Q: What is the target?

A: A bacterial protein containing a chemotaxis phosphatase CheX-like domain. The binder is an 85-residue minibinder.

Q: Here is the target sequence: MKKRLMTAMKTSISEIMETMFFMPVEFGREVTLTQCKMDKKNNLACRLAFTGDASGSLILMAPEILMAEMAGNFMGEPSENLSEDHISGTLTEMLNMVCGNALSKTDSKVPFELGIPRMMDTSEISENQVFTIIETTESKMAIAVIID

And the starting binder: DDDEESREAIQKMIRRLEFMIKLYRDPYPDKKRVDLLLEVLESMLREFKRNPPRNEEVSREFLRALDEALDIMKRLRRKIEEEEE

This is the structural model for those sequences.
């Protein structure tokens, strides 16, 4: 279940990034936030919990500048015209899409239920939390899949 | 130049609409979510109007997909309204 869920999450992220945000991605190694040189100060983070055959959560952390570009692609507007609500809404909607799409790909007999994604303070993320790096052409994001 | 580039852009939007239709068939209702997605759909319509494809079949395909996505958002809006008490 764990390995299949992680594979489904990566596949889903790639599909969503290409189709909704027009940004192809590649996946890097598993690292802590310190190891991947992501400065918590200029990053946004969001968490979505799910329940079902396996329960857990998905945490996404991305540079604010990258999220603004993604929101611009998503909304069809220059990023400088977007509000903070548009940018944070894009991040929460990304988690909705990624998690829902990924969980539908698992061969689970018990339906998964998604919580509501919530923005979180990056200081709430444990320094020991391991993330998988998601690389775009000029930037990177980090994602953690946590199984309870 | 520009007919092929415009056609590719619209076809990219059609693929996006089809993916949205697949993803949003039964999501949780939330007003901010519906508002954001409606802004996305409205922006796609504006781009279509600003740079319409010459090919009538591509235009019909886009508008059919847009109408289906809008119907999904209307269902989400009704679901939100039914949950308000």
């Amino acid at each position: 279940m764990k390995k299949r869920l992680m594979t489904a999450m990566k596949t889903s992220i790639s599909e969503i990034m290409e189709t909704m945000f027009f940004m192809p991605v590649e996946f890097g190694r598993e690292v802590t936030l310190t190891q991947c040189k992501m400065d918590k100060k200029n990053n946004l983070a969001c968490r979505l919990a799910f329940t079902g055959d396996a329960s857990g959560s998905l945490i996404l952390m991305a540079p604010e500048i990258l999220m603004a570009e993604m929101a611009g692609n998503f909304m069809g507007e220059p990023s400088e015209n977007l509000s903070e609500d548009h940018i944070s809404g894009t991040l929460t909607e990304m988690l909705n899409m990624v998690c829902g799409n990924a969980l539908s790909k698992t061969d689970s007999k018990v339906p998964f239920e998604l919580g509501i994604p919530r923005m979180m303070d990056t200081s709430e993320i444990s320094e020991n939390q391991v993330f998988t790096i998601i690389e775009t052409t000029e930037s990177k994001m980090a994602i953690a899949v946590i199984i309870d | 130049d520009d007919d092929e580039e415009s056609r590719e852009a619209i076809q990219k939007m059609i693929r996006r609409l089809e993916f949205m239709i697949k993803l949003y068939r039964d999501p949780y209702p939330d007003k901010k979510r519906v508002d954001l997605l409606l802004e996305v759909l409205e922006s796609m319509l504006r781009e279509f109007k600003r740079n319409p494809p010459r090919n009538e079949e591509v235009s019909r395909e886009f508008l059919r997909a847009l109408d289906e996505a809008l119907d999904i958002m209307k269902r989400l809006r009704r679901k939100i309204e039914e949950e308000e008490e």

Where do they meet?

A: The binder's first two helices lie against a mostly helical site. It includes the target's hydrophobic M20, F22, F74, M75 and M97, and polar E77, H86, E93 and N96. Every structure and every change in binding here is a computational estimate, not a measurement. Each variant is compared with the template, the best design so far.

Q: What is the predicted binding consequence of A to Y at position 9 with Y to F at position 28?

A: Improvement, so this becomes the template. The contacts don't explain it. Position 9, in the first helix, has no steady contact either way, and loop residue 28 gives up its hydrogen bond to the target's N96 and its packing around I116 and P117.

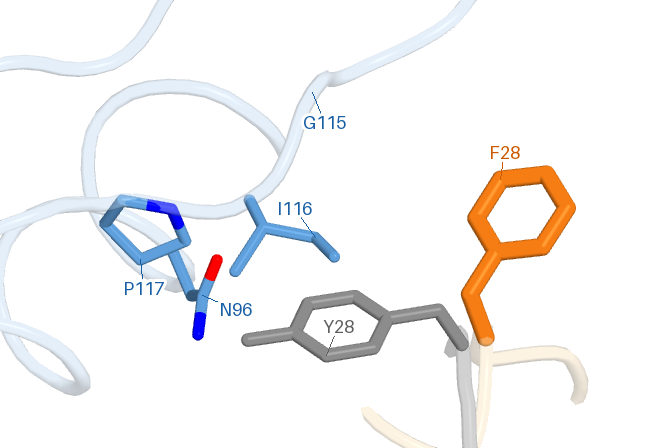
Y to F at position 28 near the target's N96, I116 and P117, with the old side chain gray, the new one orange and target residues blue. In every panel, a dashed line is a polar contact in that particular model; the text goes by what most predictions agree on, which may be fewer bonds.

Q: How do L to H at position 23 and V to H at position 40 change predicted affinity?

A: They probably lower it greatly, and no reliable complex emerges. L23 rests on the target's M97 and N101, and V40, in the second helix, on F74 and M75. Polar histidine may suit these largely greasy surfaces poorly.

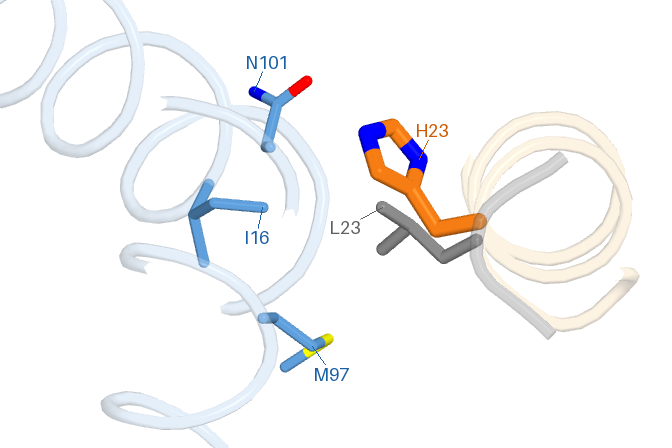
L to H at position 23, with the target's I16, M97 and N101.

Q: Is the variant with L to F at position 36 and E to H at position 47 a stronger binder?

A: Yes, it is predicted to be stronger, and both mutations carry forward. In the second helix, L36 touches the target's F74, M75 and G89; the larger ring leaves M75 but reaches H86, T90 and E93. H47 hydrogen-bonds to the target's G76 backbone, where glutamate had no steady partner. Either could supply the gain.

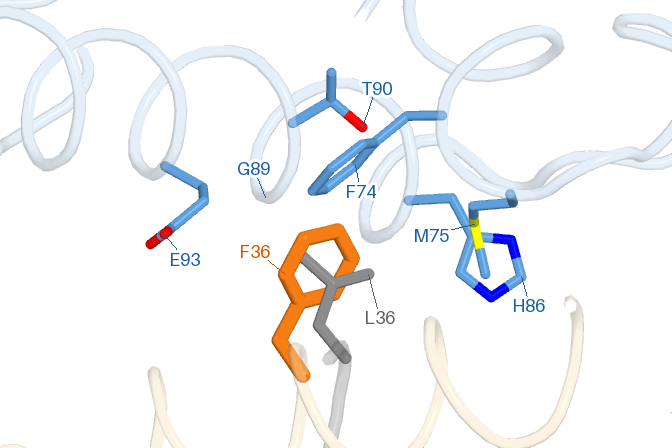
L to F at position 36, with the target's F74, M75, H86, G89, T90 and E93.

Q: Do R to K at position 33 and H to Q at position 47 make it bind better?

A: No, it is predicted to bind worse. Lysine hydrogen-bonds to the target's G89 and T92 but lacks arginine's salt bridge with E93. Q47 touches the target's G76 without histidine's hydrogen bond, and the binder's R50 loses its bond there too. The original polar pairings seem more valuable.

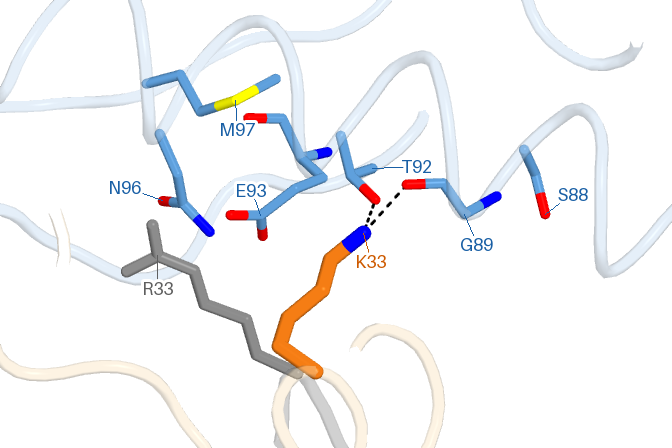
R to K at position 33, with the target's G89, T92, E93 and N96.

Q: Is binding diminished with Y to F at position 9 and M to V at position 20?

A: Yes, sharply, in the prediction. Y9 only grazes the target's F22 and G76, and phenylalanine makes no steady contact. V20 still meets the target's M20, though a short, branched side chain may fit less well. These small contact changes leave the size of the drop unexplained.

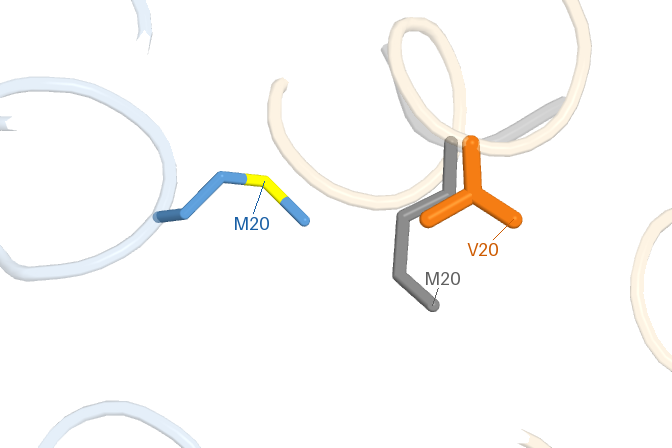
M to V at binder position 20, beside the target's M20.

Q: Classify the predicted effect on binding of R to M at position 16 with L to I at position 37.

A: Increased, making this the template. In the first helix, M16 loses arginine's backbone hydrogen bonds but keeps its packing against the target's M20, F22 and F74, a patch that plausibly prefers an uncharged chain. I37 touches the target's E93 as leucine does, and the binder's Y9 settles against F22 and G76. Neither mutation is tested alone.

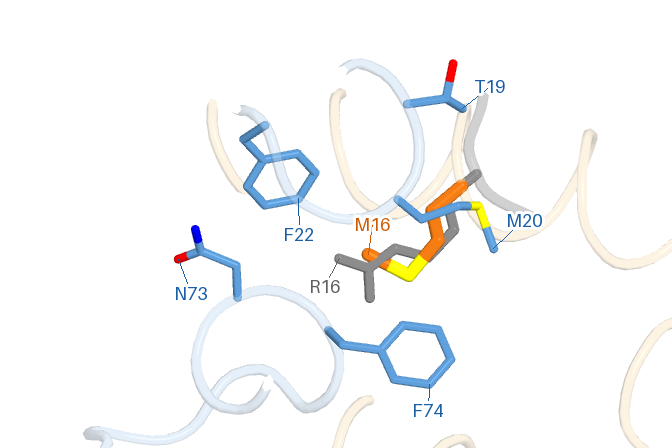
R to M at position 16, with the target's M20, F22, N73 and F74.

Q: What is the expected consequence of D to Y at position 30 with S to G at position 43?

A: Decline. In the binder's loop, D30 only brushes the target's I116; tyrosine packs against I116 and P117 and hydrogen-bonds to N96. But glycine loses serine's hydrogen bond to the target's M75 backbone and may loosen the helix, while H47 and R50 lose their bonds to G76.

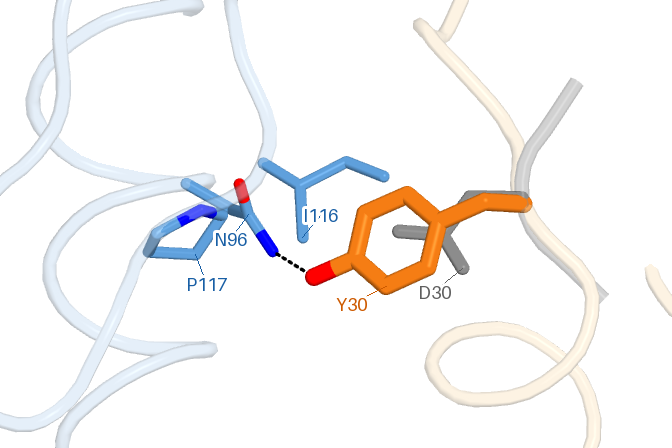
D to Y at position 30, with the target's N96, I116 and P117.

Q: How do M to F at position 44 and R to Y at position 50 affect modelled affinity?

A: They probably lower it greatly, and the binder shifts. Either residue at 44 merely skims the target's F74 and M75. Tyrosine loses R50's salt bridge with the target's E77 and hydrogen bond to G76, which may anchor this end of the second helix.

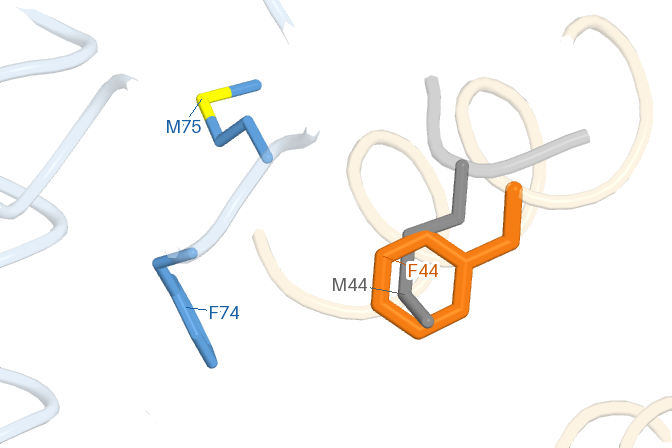
M to F at position 44, with the target's F74 and M75.

Q: Is the variant with M to T at position 44 and R to F at position 50 stronger?

A: No, it is predicted to be far weaker, with no dependable placement. Phenylalanine cannot replace arginine's charge beside the target's E77, though threonine, a poorer helix former, could also contribute.

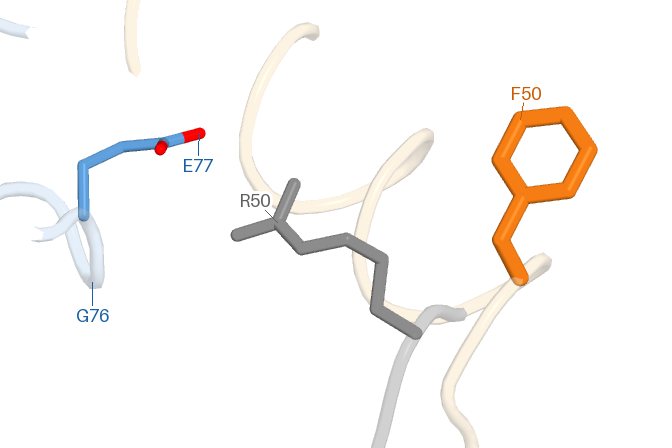
R to F at position 50, overlaid on the template's pose, with the target's G76 and E77.

Q: Do Y to F at position 24 and F to T at position 36 improve binding?

A: No, predicted binding is much worse and the arrangement is uncertain. The mutations remove the hydroxyl that bonds to the target's E93 and the ring covering G89 and T90. Either loss could matter.

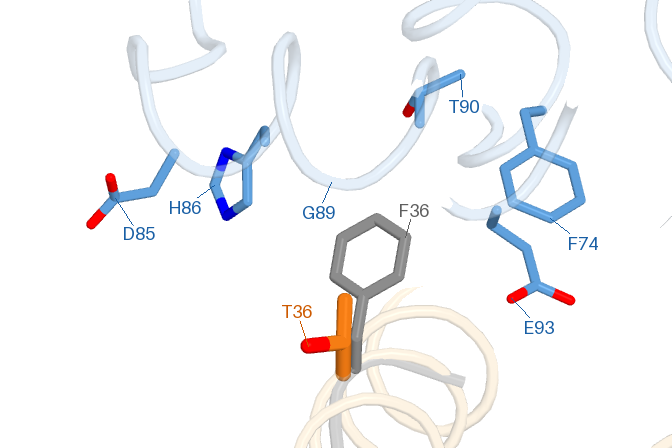
F to T at position 36, overlaid on the template's pose, with the target's G89, T90 and E93.

Q: Is binding diminished with S to N at position 43 and R to M at position 50?

A: Yes, predicted binding falls steeply. Asparagine loses serine's hydrogen bond to the target's M75, and methionine holds neither G76 nor E77. Removing R50 again accompanies a large drop, although never as the only mutation.

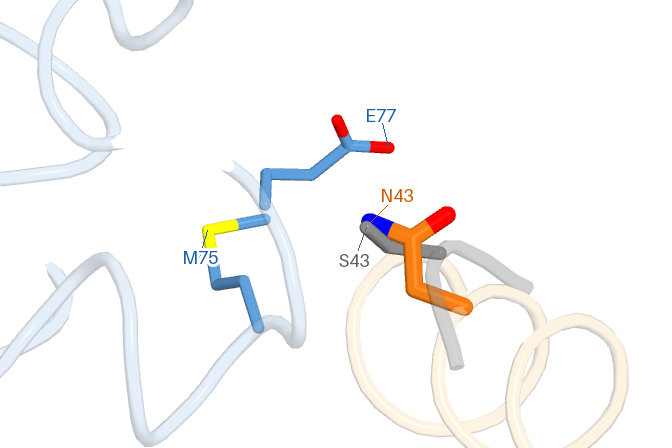
S to N at position 43, with the target's M75 and E77.

Q: Classify the effect of K to W at position 12 with F to L at position 19.

A: Greatly decreased binding is predicted. In the first helix, tryptophan touches the target's F22 just as lysine does. Leucine keeps the target's T19 and M20 but trades I16 for E15, perhaps filling the space less well than a ring.

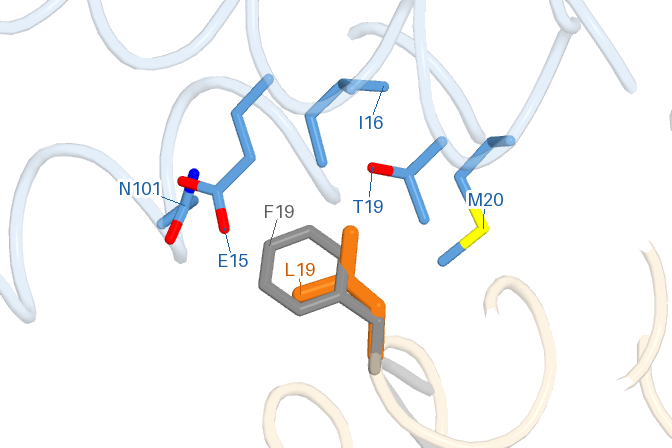
F to L at position 19, with the target's E15, I16, T19 and M20.

Q: What is the predicted consequence of K to F at position 12 with M to F at position 20?

A: A steep decline, with no trustworthy pose. Both original residues are flexible chains, lying against the target's F22 and M20 respectively. Rigid rings may crowd that surface.

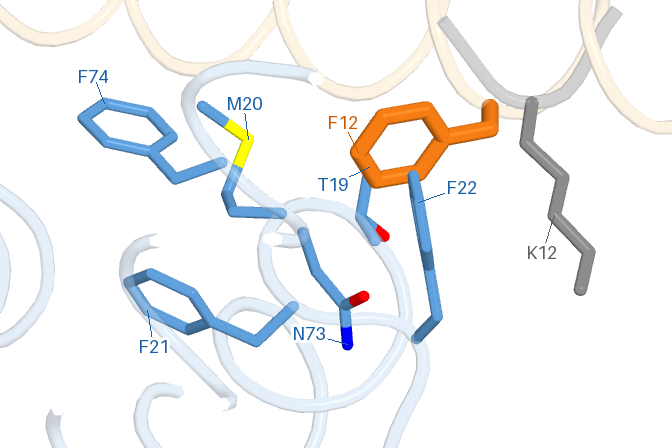
K to F at position 12, overlaid on the template's pose, with the target's M20, F22 and F74.

Q: How do Y to M at position 9 and F to Q at position 19 change predicted affinity?

A: They probably lower it greatly. In the template, Y9 packs against the target's F22 and G76 and hydrogen-bonds to the N73 backbone. Here the binder shifts, M9 lands on E18 and T19, and polar Q19 leaves the I16 and M20 patch. The first helix seems to lose its usual footing.

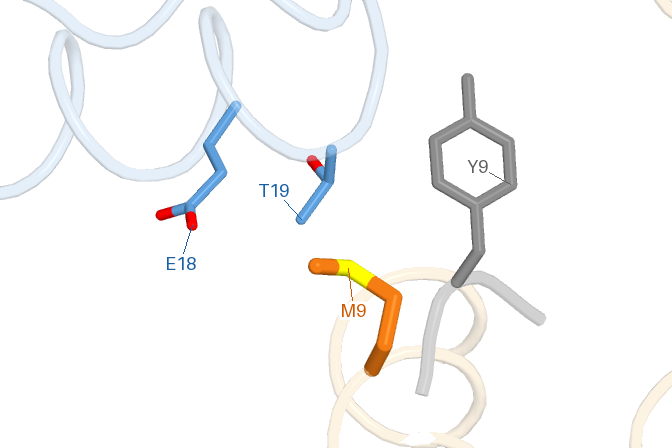
Y to M at position 9, with the old binder overlaid on the new pose, beside the target's E18 and T19.

Q: Is the variant with F to Y at position 19 and R to F at position 33 stronger?

A: No, it is expected to be far weaker. Y19 keeps its packing and adds hydrogen bonds to the target's E15 and N101. F33, however, loses the E93 salt bridge and N96 contact. That loss may dominate, though burying the new hydroxyl could also cost something.

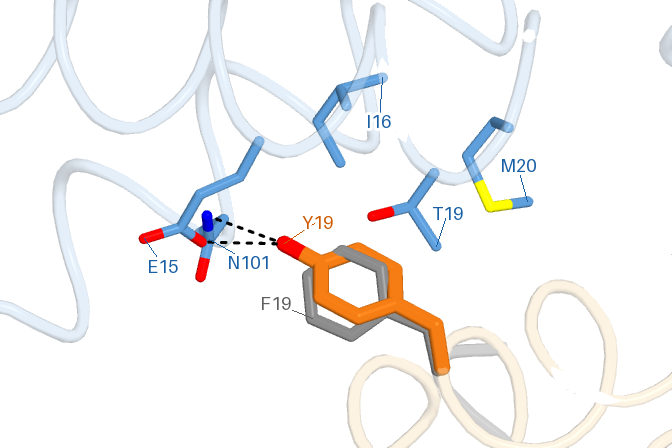
F to Y at position 19, with the target's E15, I16, T19, M20 and N101.

Q: Do M to L at position 13 and S to G at position 43 improve binding?

A: No, it is predicted to bind much worse, without a credible pose. M13 hardly reaches the target's G76, so its contacts explain little. Glycine again removes the hydroxyl that bonds to the target's M75.

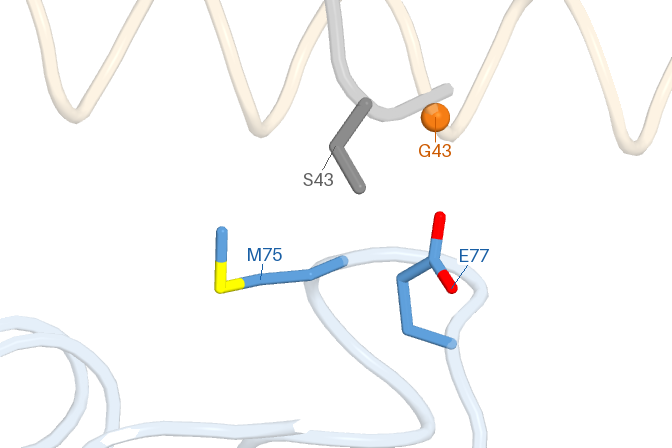
S to G at position 43, with the target's M75 and E77.

Q: Is binding diminished with Y to E at position 9 and R to Y at position 46?

A: Yes, it is predicted to be diminished. Glutamate loses tyrosine's contacts with the target's F22, N73 and G76, while Y46 loses only a faint contact with E77. Position 9 seems the likelier cause.

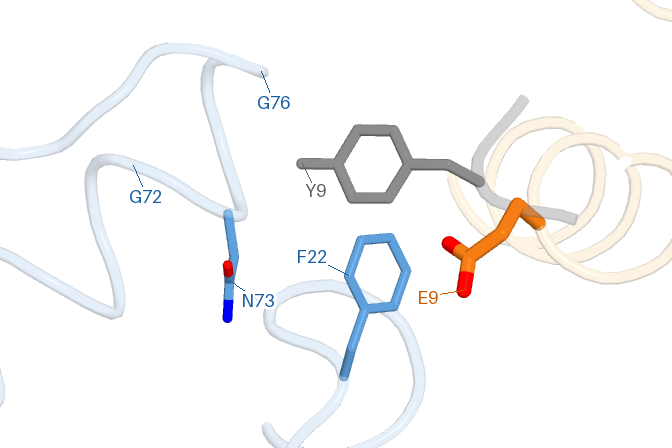
Y to E at position 9, with the target's F22, N73 and G76.

Q: Classify the predicted effect on binding of E to D at position 39 with S to T at position 43.

A: Decreased. The shorter D39 still hydrogen-bonds to the target's H86. Threonine packs against M75 and E77 but misses serine's backbone bond, perhaps because its extra methyl turns the hydroxyl away.

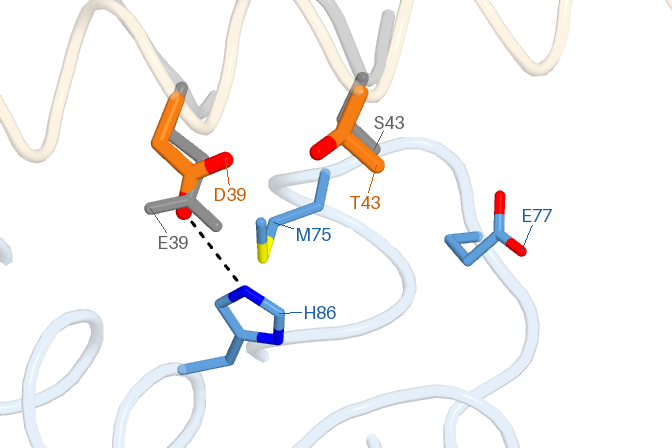
S to T at position 43 and E to D at position 39, with the target's M75, E77 and H86.

Q: Which design comes out best?

A: The template carrying Y9, M16, F28, F36, I37 and H47. It has a confidently modelled interface and is predicted to bind far better than the start.

Its sequence: DDDEESREYIQKMIRMLEFMIKLYRDPFPDKKRVDFILEVLESMLRHFKRNPPRNEEVSREFLRALDEALDIMKRLRRKIEEEEE

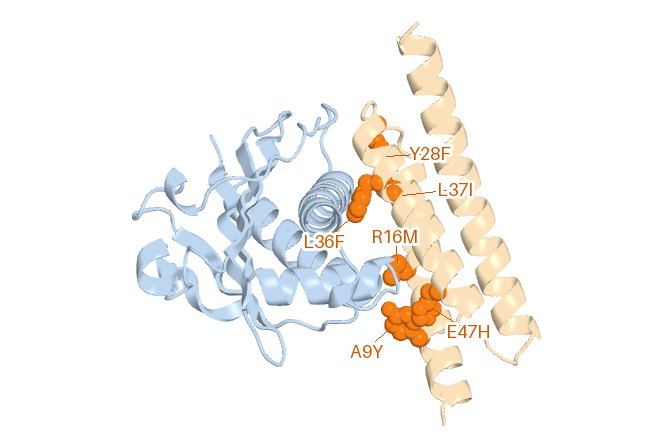
The final complex, with the target pale blue, the binder pale orange and side chains that differ from the start as orange spheres.

Q: What does this target want from a binder?

A: The predictions favor hydrophobic M16, F19 and M20 against the target's patch around M20 and F22, with Y9 and K12 alongside. L23 covers the target's M97, V40 its F74 and M75, and aromatic F36 its G89 and T90. Polar partners complete the interface: Y24 and R33 for the target's E93, E39 for H86, small S43 for the M75 backbone, H47 for G76, and positive R50 for G76 and E77.

They disfavor polar replacements at 23 and 40, rings at 12, and replacing Y9, F19, M20, R33, S43 or R50, even where new contacts appear. Because the mutations come in pairs, each single-position preference remains an inference.